Client: How does a nanobody grip a helical surface where charged side chains sit among greasy ones? My target is a DUF465 domain-containing protein from Cupriavidus.

Target: MHPALEVTRNIEEDLEDLDETDQAIERLGKRIDAQQQRIAHLKRDGIASETAEQIRANMCDSLKELIMHRALVMHAITYRH

Starting nanobody: QVQLQESGGGLVQPGGSLRLSCAASGSISSALNIGWYRQAPGKQREQVATIIGDDNIHYADSVKGRFTISRDNAKNTVYLQMNSLKPEDTAVYYCNADWFTPDDDITLSWGQGTQVTVSS

Modelled complex:
Amino acid sequence: MHPALEVTRNIEEDLEDLDETDQAIERLGKRIDAQQQRIAHLKRDGIASETAEQIRANMCDSLKELIMHRALVMHAITYRH
Amino acid sequence: QVQLQESGGGLVQPGGSLRLSCAASGSISSALNIGWYRQAPGKQREQVATIIGDDNIHYADSVKGRFTISRDNAKNTVYLQMNSLKPEDTAVYYCNADWFTPDDDITLSWGQGTQVTVSS
Repeated sequence: MHPALEVTRNIEEDLEDLDETDQAIERLGKRIDAQQQRIAHLKRDGIASETAEQIRANMCDSLKELIMHRALVMHAITYRH
Repeated sequence: QVQLQESGGGLVQPGGSLRLSCAASGSISSALNIGWYRQAPGKQREQVATIIGDDNIHYADSVKGRFTISRDNAKNTVYLQMNSLKPEDTAVYYCNADWFTPDDDITLSWGQGTQVTVSS
């Protein structure tokens, strides 16, 4: 394996990971906002919202994990430019 | 507004099975959440099973392993297979879904409900 080809392939993989991670963050953020609106509707109608609130909390935890993953991908890109 | 209609409720003995259907008047593939809630007499309506987005599924703890939610996007129908039914499952079961409006708000739709009674 030629070293220059391997380095180029690794950076390209990291840039693809960054793009995928950014798309996932945006998508999850919209879903979290929609889930909050759903919770407000349930509460207005007197329907138990605790399960919907737990689902939103799980989404927020997943978002935190994606943001941490993005930071690791950015660090790897910084080392390989 | 998308309309939802439930069917498949009825009277069943403990340990029995029922399959609920919810027909939507529009596409369910674009729904943000779709699933089933239930309300027993004197109790608050509560979540039973929900498909979130494409294939993330959440079940209430009381039904895990006994109930299965699924959907058929071509028929705009969501199903709840209920096995090993218990008297505690007696309730009116409601189909529910939400969608984005053109203004980036959401709209929730509810069906009229179908009665499930588990009694010997």

Consultant: It must cover the hydrophobic groups while finding partners for any charges it buries. All structures and outcomes here are computed, with no experimental check. Numbering is sequential along each chain, not an antibody scheme.

Initially, binder Y37, N96 and D98 surround target R38, while framework residues meet the target's G46–A48 loop.

Client: What does F100L/D105Y do in the binder's CDR3?

Consultant: It is strongly disfavored by the calculation. Binder F100 originally rests on target A34, and binder D105 grazes target Q37. The mutant has no reliable placement, so its contacts cannot explain the drop.

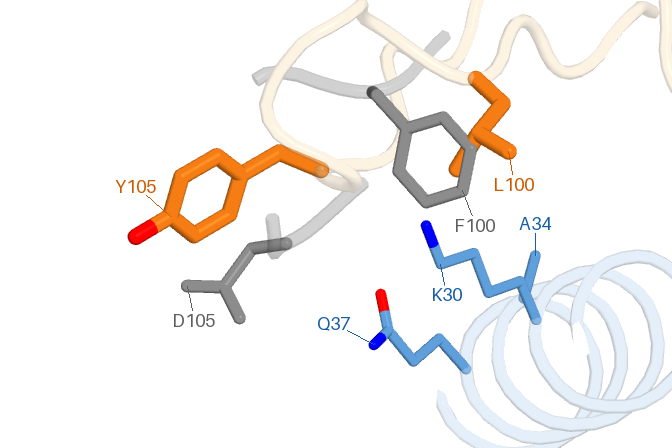
F100L/D105Y beside target K30, A34 and Q37, with old side chains gray, new ones orange and target residues blue. Each close-up shows one of several predicted models, with close polar atoms joined by dashes; the text counts only contacts that most of the models share.

Client: And N33T/F100V/D105T?

Consultant: It ranks far lower, again without a dependable pose. In CDR1, binder N33 normally hydrogen-bonds to target Q35 and touches R38. Threonine may be too short, but the CDR3 edits could equally be responsible.

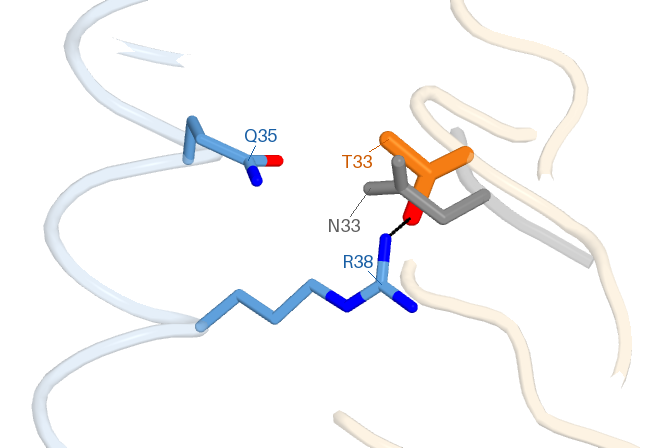
N33T near target Q35 and R38.

Client: How about I52T/D98E?

Consultant: The pair is computed to be very unfavorable, and its placement is uncertain. Threonine puts a hydroxyl where binder I52, in CDR2, meets hydrophobic target I55. Glutamate keeps the charge that pairs binder D98 with target R38, but its extra length might misplace it.

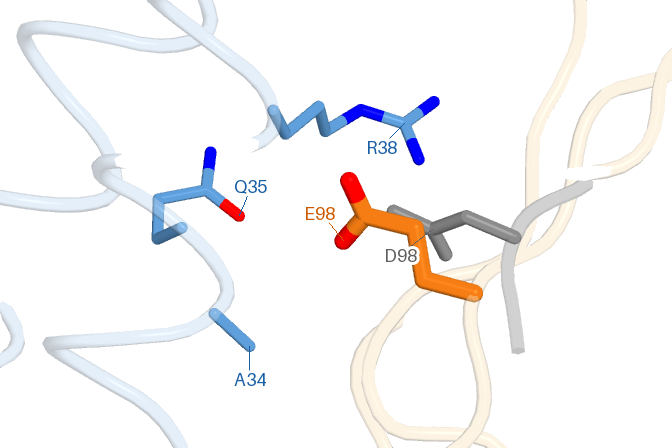
D98E near target A34, Q35 and R38.

Client: What about I52F/N96F/D105L?

Consultant: This is predicted to be very harmful. No trustworthy complex emerges, but phenylalanine cannot make binder N96's hydrogen bond to target R38, and another ring might crowd target I55.

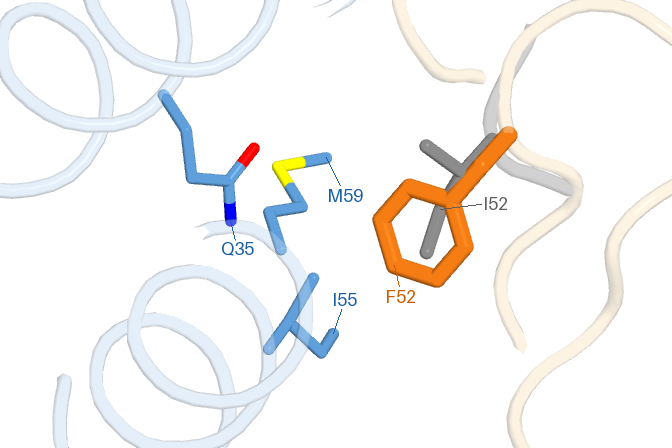
I52F laid onto the earlier design's pose, near target Q35, I55 and M59.

Client: And P102G/D104G/L108Y?

Consultant: It is strongly favored by the calculation and becomes the current lead. Binder L108 lay against target R38 and H41; tyrosine covers H41 and L42 and hydrogen-bonds to D45. Binder position 104 goes from grazing target Q37 to bonding with it through the backbone, while 102 still makes no lasting contact. Binder L32 also gains packing and a backbone hydrogen bond with target R31. The glycines may let CDR3 settle differently, though no edit can be credited alone.

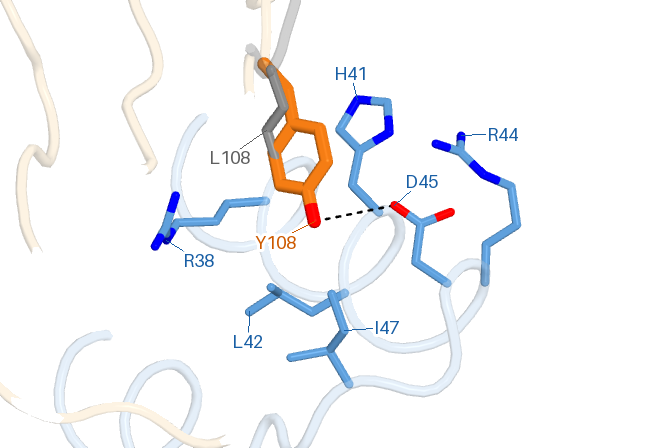
L108Y among target R38, H41, L42 and D45.

Client: With those edits kept, what does N33Q/D105G/I106V do?

Consultant: It ranks lower. Binder Q33 hydrogen-bonds to target R38 as well as Q35, and position 105 remains peripheral. But binder I106 spans target A34, Q37, R38 and H41, whereas valine reaches only A34 and Q37 and drops the backbone bond to Q37. Binder Y108 also loses target L42 and D45. Reduced coverage may outweigh the added bond.

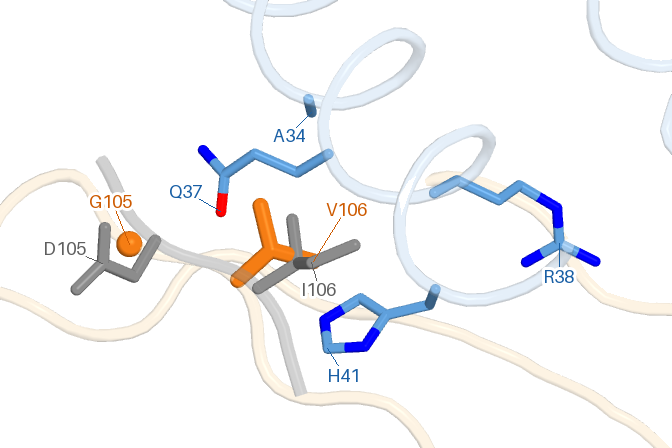
I106V/D105G near target A34, Q37, R38 and H41.

Client: What happens with D98G/F100V/I106V?

Consultant: The calculation heavily disfavors it and finds no convincing pose. Glycine removes the acid facing target R38. The valines shrink binder I106 and F100, whose ring touches target K30, R31 and A34 in the current lead. Any of these losses could matter.

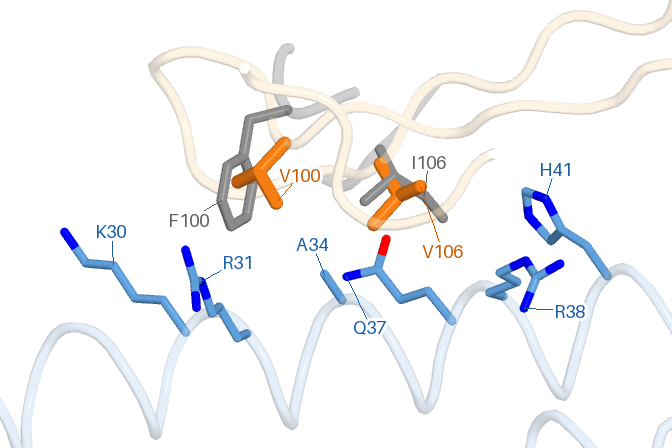
I106V/F100V along target K30, R31, A34, Q37, R38 and H41.

Client: And F100T/Y108P?

Consultant: That mutant is computed to be unfavorable. Binder T100 makes no lasting target contact, and P108 keeps target H41 but gives up L42 and D45. Binder N33's bond to target Q35 goes too. Removing both aromatic rings plausibly leaves too much helix uncovered.

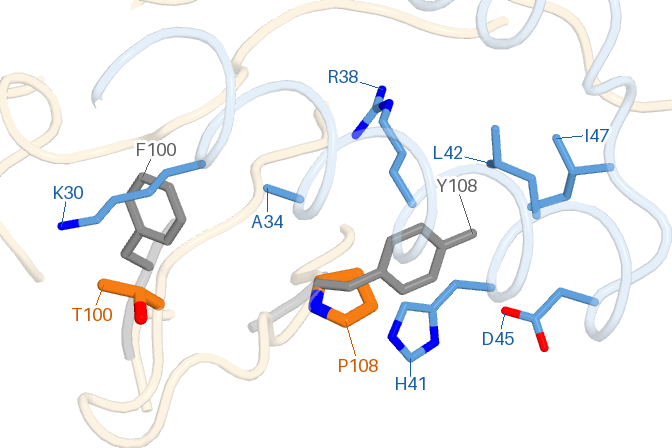
Y108P/F100T near target K30, A34, H41, L42 and D45.

Client: What about G53D/H58Y in CDR2?

Consultant: It is predicted to be helpful and becomes the current lead. Like histidine, binder Y58 lies against target T51 and I55, but it adds a hydrogen bond to target N58. Binder Q47 gains one to target T51, while binder F100 leaves target K30. Binder D53, like the glycine, only skims target R31, so tyrosine is the likelier contributor, though it is not isolated.

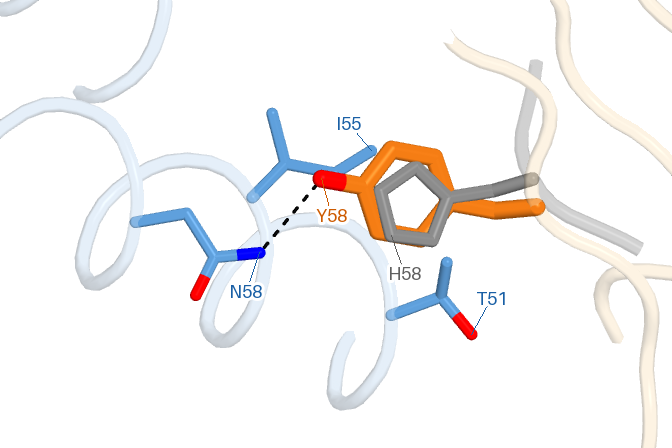
H58Y beside target T51, I55 and N58.

Client: Building on that, how does Y58K/Y108H fare?

Consultant: It ranks much lower. Binder K58 still touches target T51 and I55 but loses the bond to N58. Binder H108 meets target R38 and H41, abandoning L42 and D45. Binder L32's backbone bond to target R31 also disappears, suggesting wider disturbance.

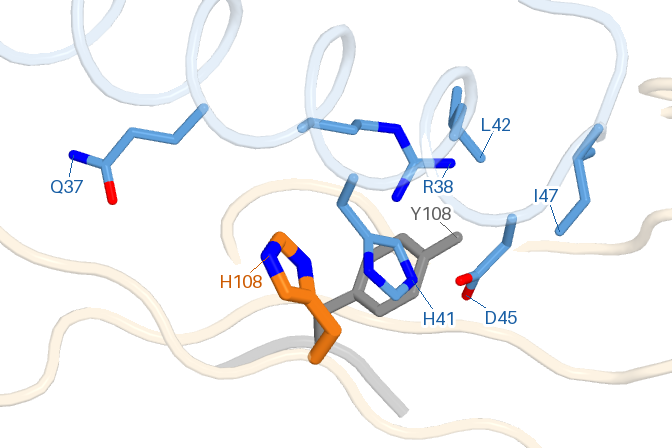
Y108H near target R38, H41, L42 and D45.

Client: And A31F/N33Q/I106V?

Consultant: The calculation disfavors it. Binder position 31 has no persistent target contact either way, and binder Q33 again adds a bond to target R38. Binder V106 makes backbone bonds to target Q37 and H41 but loses packing against R38 and H41. Extra hydrogen bonds apparently do not compensate, although N33Q and I106V remain unseparated.

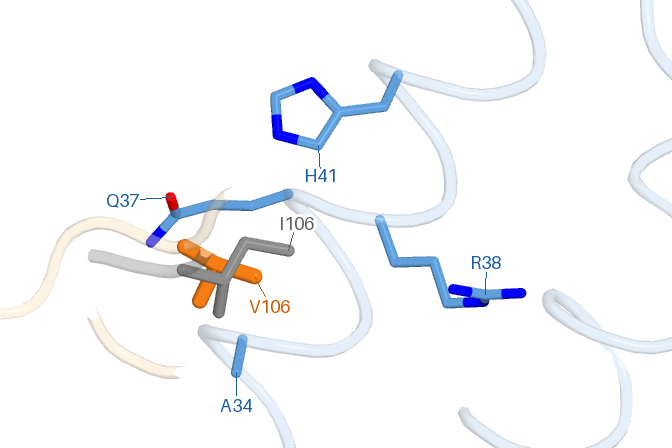
I106V beside target A34, Q37, R38 and H41.

Client: What does I52Y/Y58V/D105S do?

Consultant: It is computed to be highly unfavorable. Binder Y52 keeps target I55 and bonds to Q35, while binder N33 loses that partner. Binder V58 retains only target I55, and S105 stays marginal. Binder D54 gains a salt bridge to target R31, but binder L32 loses its hold there. The new polar contacts seem to displace existing ones.

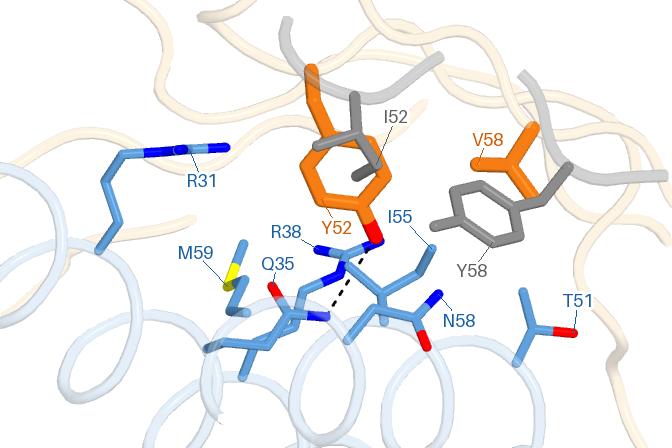
I52Y/Y58V near target R31, Q35, T51, I55 and N58.

Client: How about I52V/N96P?

Consultant: It is predicted to be very harmful. Binder V52 still meets target I55, but P96 only brushes target R38, and binder L32 lets go of target R31. I suspect proline, which removes asparagine's hydrogen bond and may distort the base of CDR3.

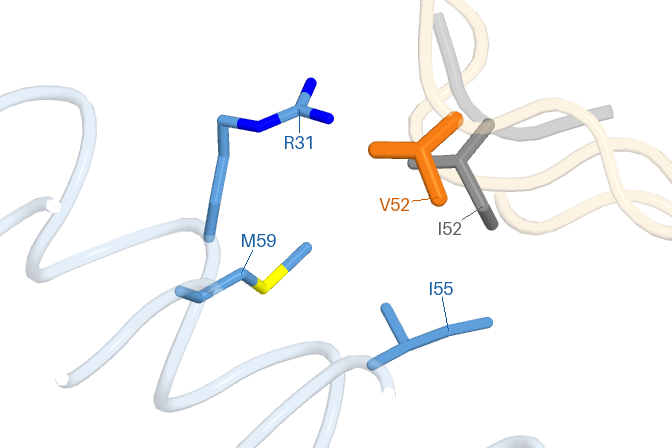
I52V near target R31, I55 and M59.

Client: And D105T/I106D/Y108L?

Consultant: It ranks far lower, with no credible pose. Aspartate puts a charge where binder I106 offers the target helix a hydrophobic surface, which may be costly even near target R38. Leucine also lacks the hydroxyl that reaches target D45.

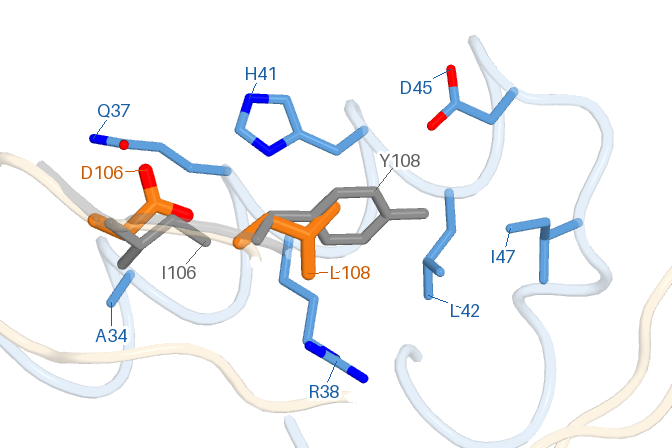
I106D/Y108L near target A34, Q37, R38, H41, L42 and D45.

Client: What about G104K/Y108S?

Consultant: It is predicted to be harmless, ranking about level, so the current lead stays. Binder K104 preserves the backbone bond to target Q37. Binder S108 loses target L42 and D45 and scarcely reaches H41. A new salt bridge from binder D103 to target K30 may compensate. Neither glycine at 104 nor tyrosine at 108 seems indispensable.

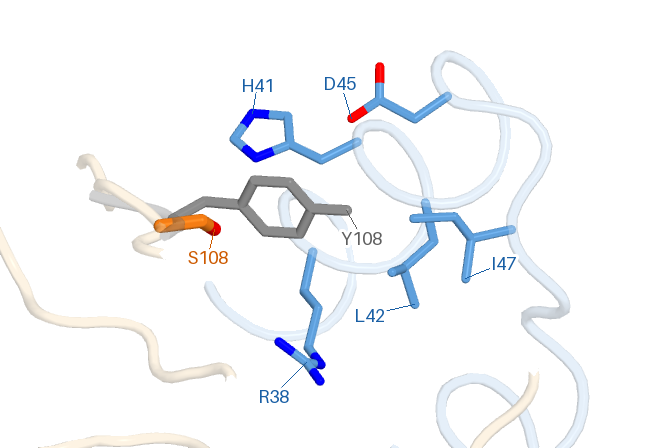
Y108S near target H41, L42 and D45.

Client: And L32A/N96D?

Consultant: It is disfavored by the calculation. Binder A32 keeps the backbone bond to target R31 but loses the packing. Binder D96 turns the hydrogen bond with target R38 into a salt bridge, yet binder I106 loses target H41, and Y108 loses target L42 and D45. A second acid beside binder D98 may rearrange the loop.

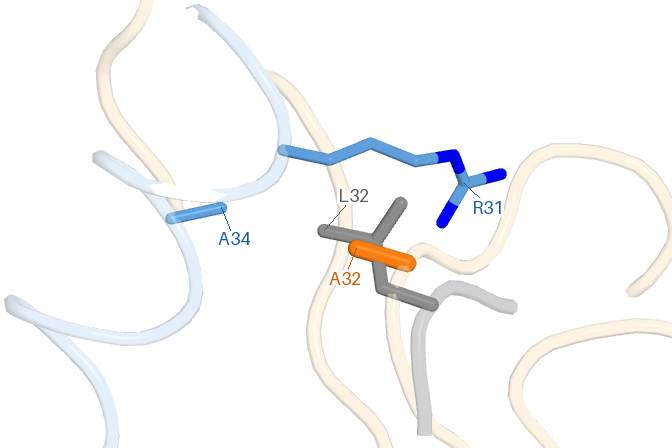
L32A beside target R31 and A34.

Client: Which design comes out best overall?

Consultant: The one carrying G53D/H58Y/P102G/D104G/L108Y. It ranks far above the start, with a confidently predicted interface.

Final nanobody: QVQLQESGGGLVQPGGSLRLSCAASGSISSALNIGWYRQAPGKQREQVATIIDDDNIYYADSVKGRFTISRDNAKNTVYLQMNSLKPEDTAVYYCNADWFTGDGDITYSWGQGTQVTVSS

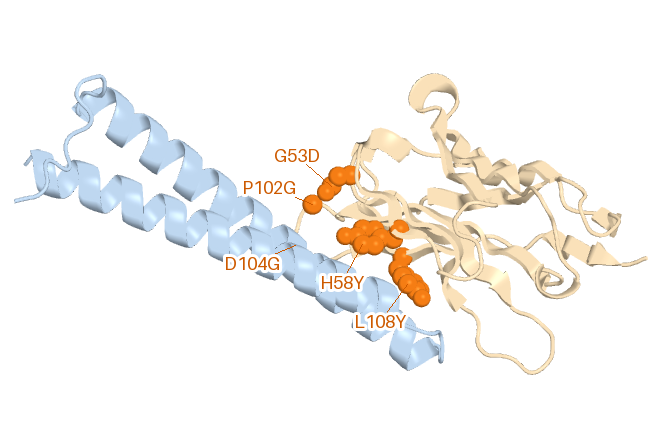
The final complex, with the target pale blue, the binder pale orange and side chains changed from the start as orange spheres.

Client: So what does this target want from a binder?

Consultant: The predictions favor a polar pocket for target R38, made from binder Y37, the N96 amide and the D98 acid, with N33 bonding to nearby target Q35. Around it they favor hydrophobic cover: binder L32 on target R31, F100 on target A34, I106 along target A34, Q37, R38 and H41, and I52 on target I55.

Tyrosines suit binder 58 and 108, combining packing with bonds to target N58 and D45 respectively, although serine is tolerated at 108 alongside K104. Binder 104 contributes through its backbone. Framework Q44, R45 and W110 hold the target's G46–A48 loop, but no edit probes them.

The predictions argue against shrinking the hydrophobic side chains at binder 32, 52, 100 and 106, charging 106, disturbing the pocket around target R38, or trading packing for extra polar contacts. Since every mutant combines edits, these preferences remain inferences.